User: What is the target, and where does the binder sit?

Reply: It is a bacterial glycosyltransferase, possibly a single domain of it. The binder, a nanobody, sits across several helices and loops. All structures and binding effects here are model predictions, so experiments might show something different.

User: Target sequence: KQLKEKSKNKKRVFSLGRLVYYKGFENLVNAANFLPEDTIILIGGCGELYDELADSILSNKLEGKVVLLGEIKYEQLSAYYQVCDVFCLPSIHESEAFGVVQIEAMSYGKPVVSTNIKNSGVPWVNENGISGVVVEPNEPHELAKAILTILNNPAGFSLGALERYRKLFTRDKMISSLIGLYQNIKIGNEKE

Starting nanobody sequence: QVQLVESGGGLVQAGGSLRLSCAASGSISSFIFLGWYRQAPGKQRELVAVIALGVNTFYADSVEGRSTISSDNAKNTVYLQLSSLKPEDTAVYYCNAVRVTDPSYYDEESYWGQGTQVTVSS

In silico complex, binder last:
């Protein structure tokens, strides 16, 4: 597949979303200037900014480091999540209410780099230092530093991402709460 | 297209309790996140509590142990119970609801209420 061919032996940063202003993809393109040659950024999605982002990639000579994937069919999304090393959500505005794509990445054990958006659940979903790293919006250099921080401890952040997902975003949390209730019942029928 | 209206705010003495309500003009069962934020004078709006997927709850450290978020799908209403209120809980409280509209991009629609004032006097 094109992904494997273009990213063979490279570290993969995946990002996904409609290519619109509040998603902040221009900052992720610019972050590529601060990443080593063995790191590739893969951006899935379509939108009004596609040509602008493509022009930015070309003018910054980033053709081998940032790839605009275009629309990804729903059935193909799991493959992109599974092969990435880091997921990045570079959004800059509260129109990104929680960043559900972060939860999806975390379900595959993928660490997340995301932004500290005011009035947004984005920095709550991604627990800084645990499931990934949270940086200030509109800071391409900080995005790159966060990506490299994760790549220096990929197993630790991967475990943190999966554990946060399990704790907060799955039906298993409900089951665990019910088990805890049984263990706290002391009226003669607990502990069975 | 969905309207959220908060109620239940007001003036309360420190140590007291309030129950905030957020009535939605349509079904709340389609929202994956329902929550409350607050904004104190001169401060940025901050997350107070969230109920995710109808069952998973989260509370900001500042209200942990003193608050309970819940929802009632039959009444299309989200509640925030606040107890042991402190003067620093004084703020406008906003209801927030979020759903996914495009699973291919995980596009989100976010709805906000107009807010209800909570004032805690010492």
């Amino acid at each position: 597949k094109q992904l494997k061919e273009k990213s063979k032996n490279k570290k993969r940063v995946f990002s996904l979303g409609r290519l619109v202003y509040y998603k902040g993809f221009e900052n992720l393109v610019n972050a590529a200037n601060f990443l080593p040659e063995d790191t590739i950024i893969l951006i899935g999605g379509c939108g009004e900014l596609y040509d602008e982002l493509a022009d930015s990639i070309l003018s910054n000579k980033l053709e081998g480091k940032v790839v605009l994937l275009g629309e990804i069919k729903y059935e193909q999304l799991s493959a992109y999540y599974q092969v990435c090393d880091v997921f990045c959500l570079p959004s800059i505005h509260e129109s990104e209410a929680f960043g559900v794509v972060q939860i999806e990445a975390m379900s595959y054990g993928k660490p997340v780099v995301s932004t500290n958006i005011k009035n947004s659940g984005v920095p709550w979903v991604n627990e800084n230092g645990i499931s990934g790293v949270v940086v200030e919006p509109n800071e391409p250099h900080e995005l790159a530093k966060a990506i490299l921080t994760i790549l220096n401890n990929p197993a630790g952040f991967s475990l943190g991402a999966l554990e946060r997902y399990r704790k907060l975003f799955t039906r298993d949390k409900m089951i665990s709460s019910l088990i805890g209730l049984y263990q706290n019942i002391k009226i003669g029928n607990e502990k069975e | 297209q969905v309207q959220l209206v908060e109620s239940g705010g007001g003036l309360v003495q420190a140590g007291g309790s309030l129950r905030l309500s957020c009535a939605a003009s349509g079904s709340i069962s389609s929202f994956i996140f329902l929550g409350w934020y607050r904004q104190a004078p001169g401060k940025q709006r901050e997350l107070v509590a969230v109920i995710a997927l109808g069952v998973n709850t989260f509370y900001a450290d500042s209200v942990e142990g003193r608050s309970t978020i819940s929802s009632d799908n039959a009444k299309n209403t989200v509640y925030l119970q606040l107890s042991s209120l402190k003067p620093e809980d004084t703020a406008v409280y906003y209801c927030n609801a979020v759903r996914v509209t495009d699973p291919s991009y995980y596009d989100e629609e976010s709805y906000w209420g107009q807010g209800t004032q909570v004032t805690v006097s010492s």

Numbering runs sequentially along each chain. What lines the site?

Reply: The target offers hydrophobic side chains such as F98, W124 and L168, a loop spanning A97 to V100, and the charged R18. Each round is compared with the template, the best design so far. Replaced residues are the nanobody's, and the partners they touch are the target's.

User: V50 in CDR2 rests on F98 and W124. Would V50I be worth keeping?

Reply: Not especially; predicted binding barely changes, so the template stays. Isoleucine meets the same rings, and its extra carbon apparently adds little.

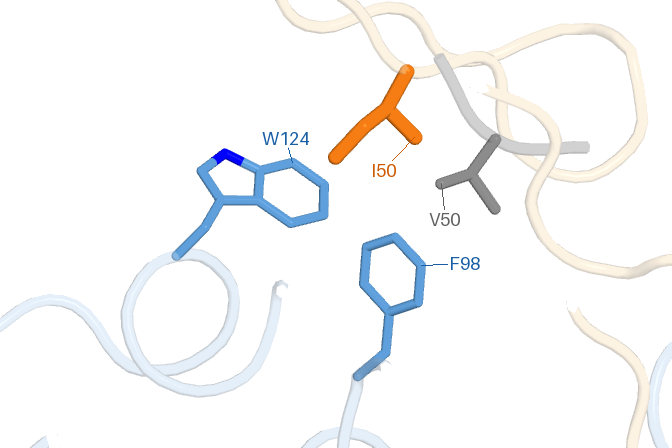
V50I beside target F98 and W124, with the old side chain gray, the new one orange and target residues blue. Each close-up shows one of several predicted models, with close polar atoms joined by dashes; only those that persist from model to model count as bonds in the text.

User: F58 in CDR2 lies against W124. Does F58V give better affinity?

Reply: Yes, predicted affinity improves, and this becomes the template. Valine touches both W124 and L168, while the nanobody's L47 reaches F98 and its N56 hydrogen-bonds to T170. A smaller side chain may let this face settle closer.

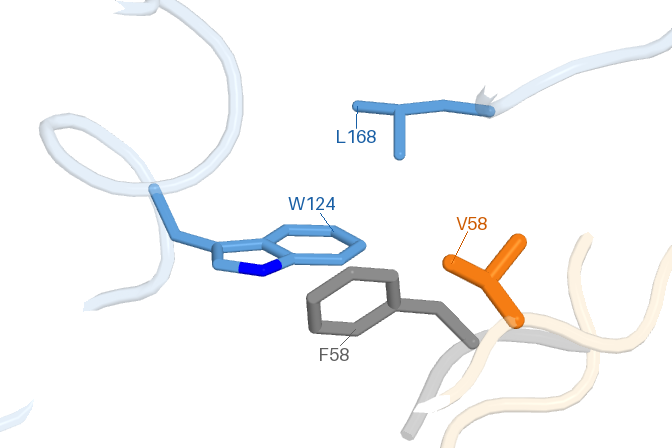
F58V with target W124 and L168.

User: N56 in CDR2 touches F169 and hydrogen-bonds to T170. Does N56S bind more tightly?

Reply: No, modelled binding is weaker. Serine loses both interactions and only grazes M174, probably being too short to stand in for the amide.

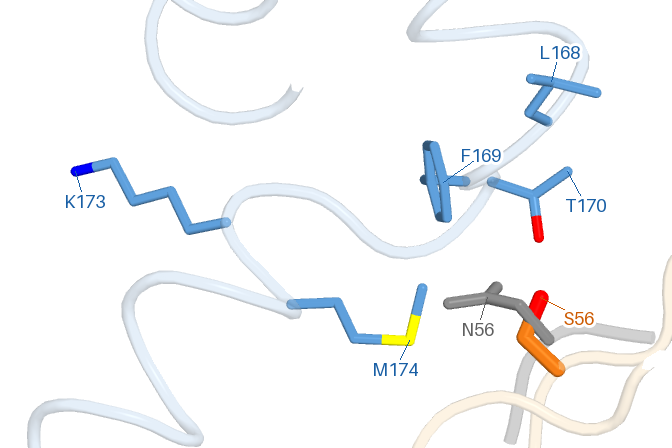
N56S with target L168, F169, T170 and M174.

User: In CDR3, P103 contacts Y182 and I185, while E108 hydrogen-bonds to the target backbone from A97 to V100. Is P103F+E108V worth adopting?

Reply: No, predicted binding falls sharply, and no reliable pose emerges. Valine cannot make glutamate's side-chain hydrogen bonds, a plausible cause, though the bulky phenylalanine may contribute.

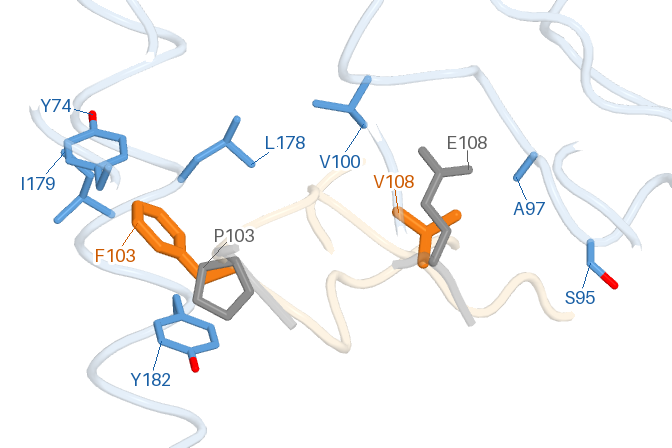
P103F+E108V with target Y74, A97, V100 and Y182.

User: Does N56F+E108L improve affinity? It replaces the residues bonded to T170 and to that backbone loop.

Reply: No, predicted affinity is far poorer, and the binder's placement is uncertain. Both side chains lose their hydrogen-bonding groups, so either could be responsible.

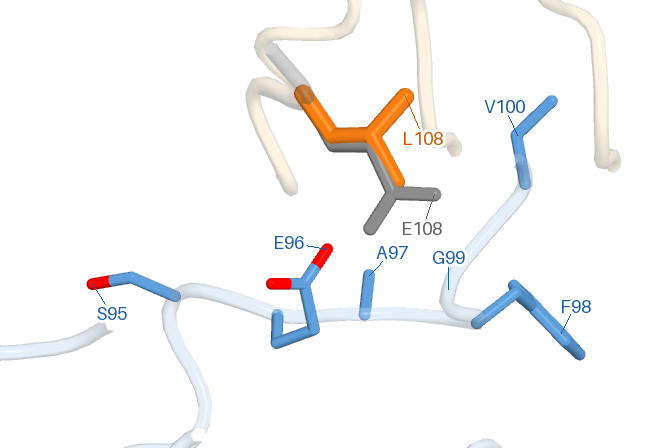
E108L laid onto the earlier pose, beside target S95 through V100.

User: V58 touches W124 and L168, and Y106 in CDR3 touches the target's V100, V101 and E104. Does V58T+Y106F bind more tightly?

Reply: No, computed binding is essentially unchanged, and the template stands. Threonine keeps valine's partners, while phenylalanine trades E104 for L16 and L77. Preserving both shapes may be enough, although opposing effects could cancel.

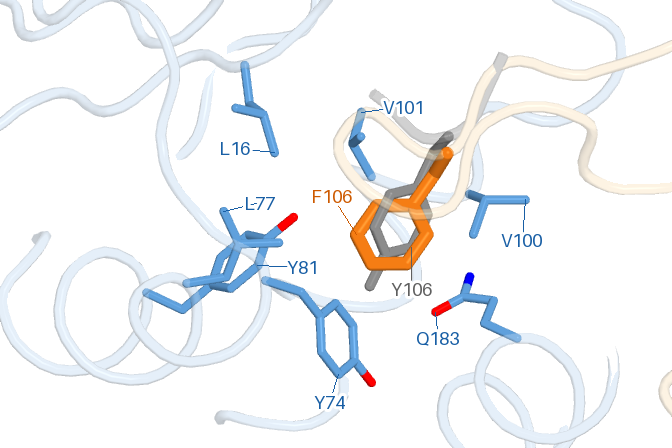
Y106F with target L16, L77, V100 and V101.

User: The nanobody's own V100, in CDR3, leans on I185. Is V100P worth keeping?

Reply: Not especially; predicted binding hardly moves, so it is set aside. Proline keeps I185 and adds Y182, but the nanobody's Y105 slips off R18 and C46. The loop seems to tolerate the rigid ring.

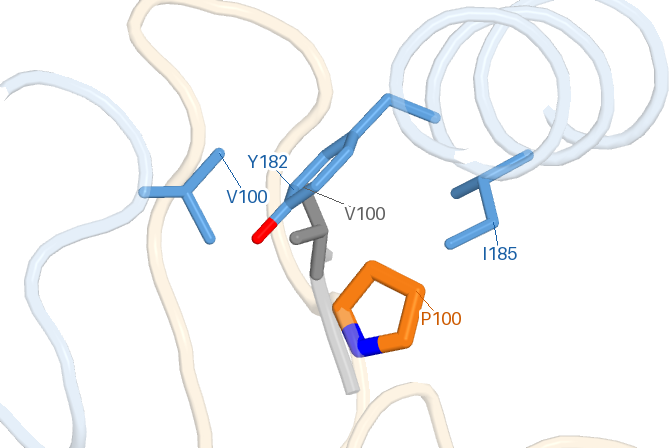
V100P with target V100, Y182 and I185.

User: N56 meets F169 and T170, and the nanobody's V100 meets I185. Does N56A+V100A raise affinity?

Reply: No, modelled affinity is poorer. The alanines touch M174 and Y182 instead. Losing the T170 hydrogen bond would fit the serine result, though the second replacement may matter too.

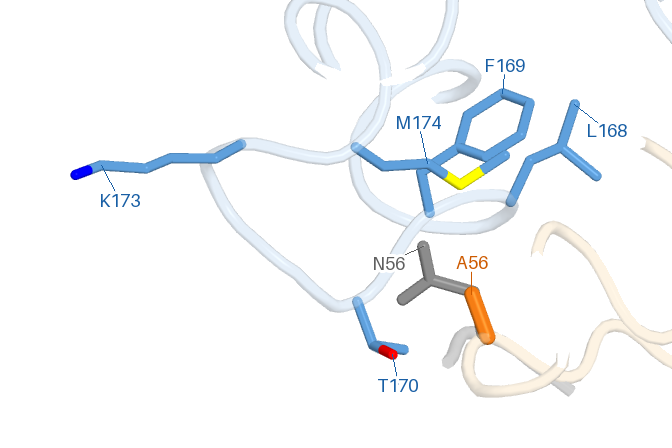
N56A with target L168, F169, T170 and M174.

User: V58 sits on W124 and L168, and E108 holds the backbone loop. Does V58A+E108P bind more tightly?

Reply: No, predicted binding is much weaker, with no dependable pose. Proline removes the carboxylate and constrains CDR3, while alanine offers less hydrophobic surface; their effects cannot be separated.

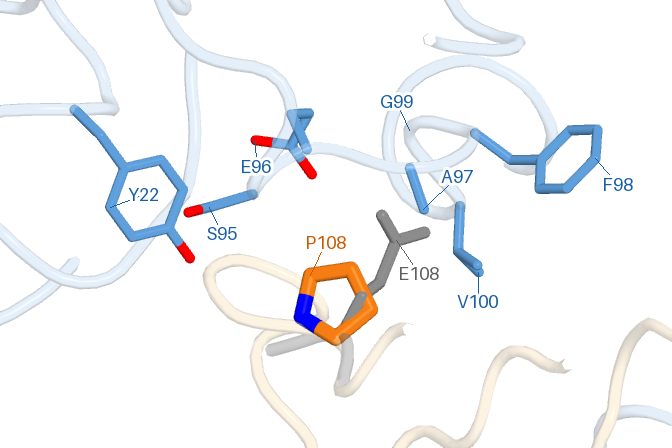
E108P laid onto the earlier pose, beside target Y22 and S95 through V100.

User: The nanobody's V100 and P103 both touch I185, and P103 also touches Y182. Would V100P+P103R be worth adopting?

Reply: No, computed binding declines steeply. The pose shifts, P100 has no stable partner, and arginine lands near R18, which loses its salt bridge to the nanobody's D102. Since V100P alone is neutral, repulsion between the arginines is the likely cause.

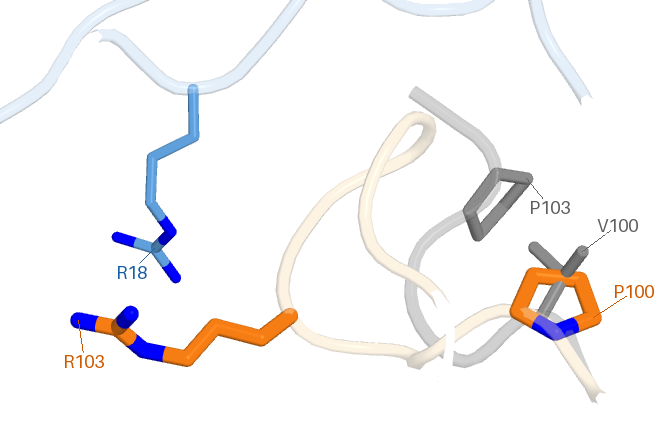
V100P+P103R near target R18, with the old binder laid onto the new pose.

User: In CDR3, S104 only brushes L16, and S110 only brushes A97. Does S104P+S110Q give better affinity?

Reply: Yes, predicted affinity is better, making this the template. In a shifted pose, glutamine rests on A97 and hydrogen-bonds to the backbone of E94 and N119. Proline lightly touches L16, I72, L77 and V101. Glutamine's longer reach or a stiffer loop could explain the gain.

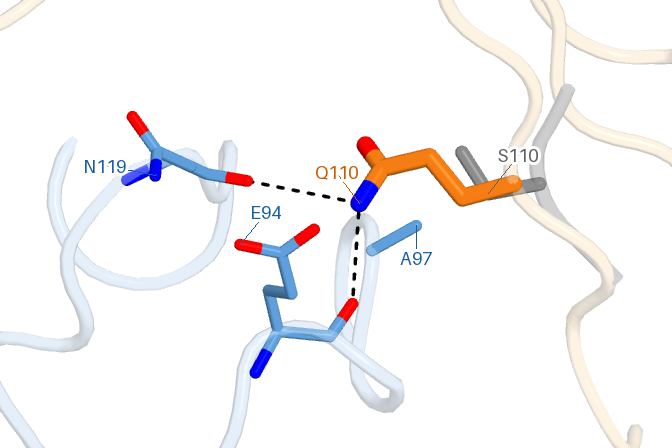
S110Q with target E94, A97 and N119.

User: Y105 in CDR3 covers L16, G17, R18 and G45, and Q110 bonds to E94 and N119. Does Y105R+Q110F bind more tightly?

Reply: No, modelled binding is far weaker, and no trustworthy pose appears. Arginine would bring positive charge near R18, and phenylalanine cannot replace glutamine's hydrogen bonds. Either might do the damage.

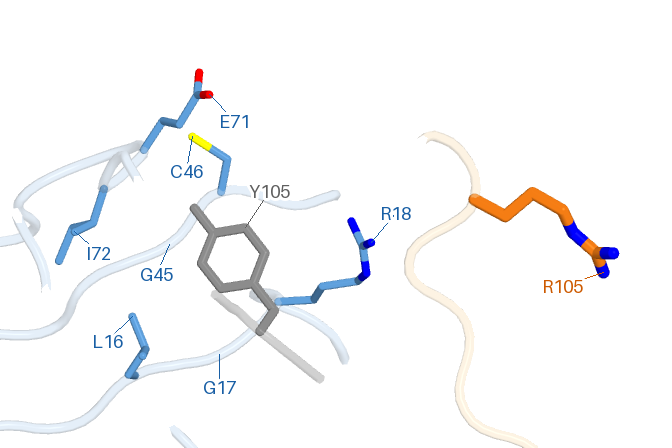
Y105R laid onto the earlier pose, beside target L16, G17, R18 and G45.

User: P104 skims L16, I72, L77 and V101. Is P104T worth keeping?

Reply: Not especially; predicted binding is about level, so proline stays. Threonine makes similarly light contact, with Y74 replacing V101. Proline's rigidity therefore seems dispensable here.

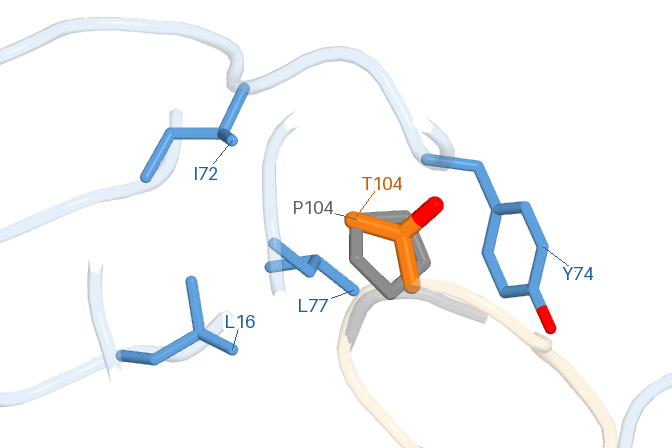
P104T with target L16, I72, Y74 and L77.

User: Y105 lies over G17 and R18, and E108 bonds to the backbone loop. Does Y105R+E108Y improve affinity?

Reply: No, computed affinity drops greatly, leaving the pose unresolved. Tyrosine probably fits poorly where the carboxylate sits, but arginine near R18 is also suspect.

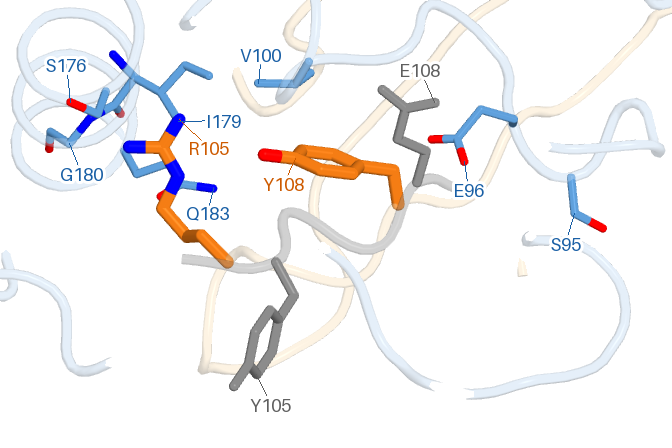
Y105R+E108Y laid onto the earlier pose, with target S95, E96, V100 and I179.

User: Y105 spans L16 to R18 plus G45, and Y106 now touches the target's V100, E104, S176 and I179. Does Y105F+Y106S bind more tightly?

Reply: No, predicted binding is much weaker. The pose moves, phenylalanine keeps all its partners except L16, and serine retains only the target's V100. Losing the ring at 106 is a likely reason, since phenylalanine is tolerated there earlier, but the hydroxyl at 105 may also count.

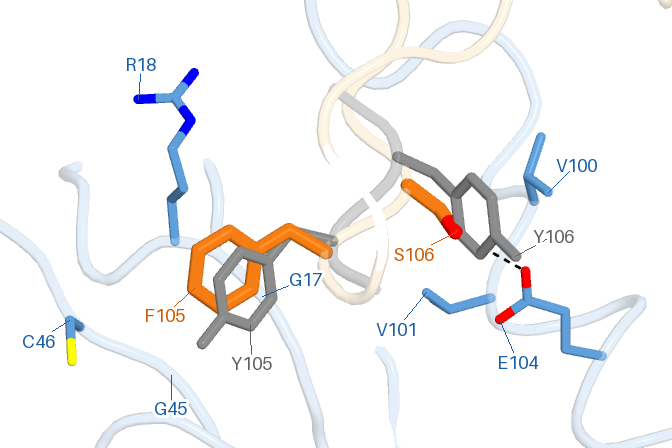
Y105F+Y106S with target G17, R18, G45, V100 and E104.

User: V58 contacts W124 and L168. The nanobody's V100 now touches I179, with a backbone hydrogen bond to Q183. Would V58M+V100P be worth adopting?

Reply: Yes, predicted binding improves, and it becomes the template. The pose shifts, methionine keeps W124 and L168, and proline meets the target's V100. The nanobody's L53 gains contact with T170 and a backbone hydrogen bond to R171. Flexible methionine may fit the patch better, but V100P is neutral only on an earlier template, so the credit stays shared.

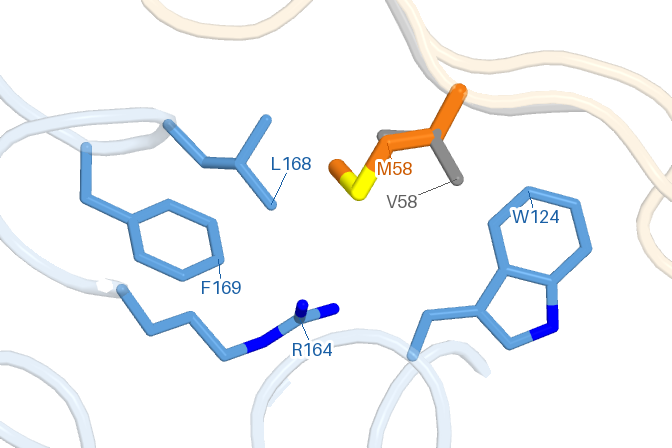
V58M with target W124, R164, L168 and F169, the old binder laid onto the new pose.

User: Which design is best overall?

Reply: That last one, F58M+V100P+S104P+S110Q relative to the start. It is predicted to bind far better than the starting nanobody, with a confidently modelled interface.

Final sequence: QVQLVESGGGLVQAGGSLRLSCAASGSISSFIFLGWYRQAPGKQRELVAVIALGVNTMYADSVEGRSTISSDNAKNTVYLQLSSLKPEDTAVYYCNAVRPTDPPYYDEEQYWGQGTQVTVSS

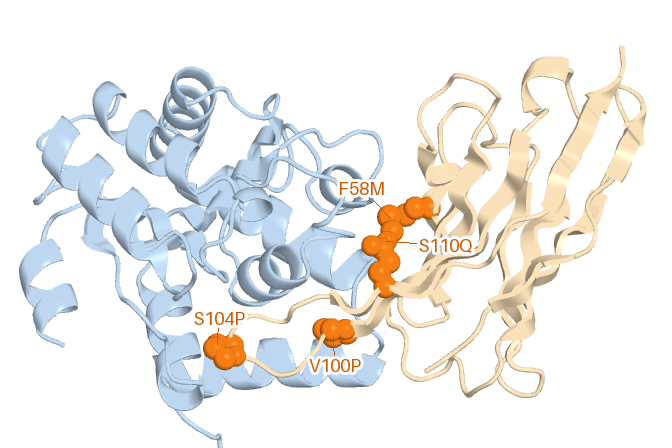
The final complex, with the target pale blue, the binder pale orange and side chains differing from the start as orange spheres.

User: What does this target want from a binder?

Reply: The predictions favor hydrophobic cover for the target's F98, W124 and L168, supplied by the nanobody's F33, L47, V50 and a medium-sized residue at 58, such as methionine or valine rather than phenylalanine. They favor asparagine at 56 for hydrogen bonding around T170.

In CDR3, they favor glutamate at 108 against the target's A97 to V100 backbone, despite the like charge of nearby E96. Every variant lacking it fares far worse, though each carries another replacement too. They also favor tyrosine at 105, an aromatic ring at 106, D107 paired with the target's R18, and probably glutamine at 110. Positions 100 and 104 look more forgiving.

The changes to avoid, on these predictions, are shortening 56, removing the ring at 106, putting hydrophobic groups in place of the backbone-binding side chains, and adding positive charge near the target's R18.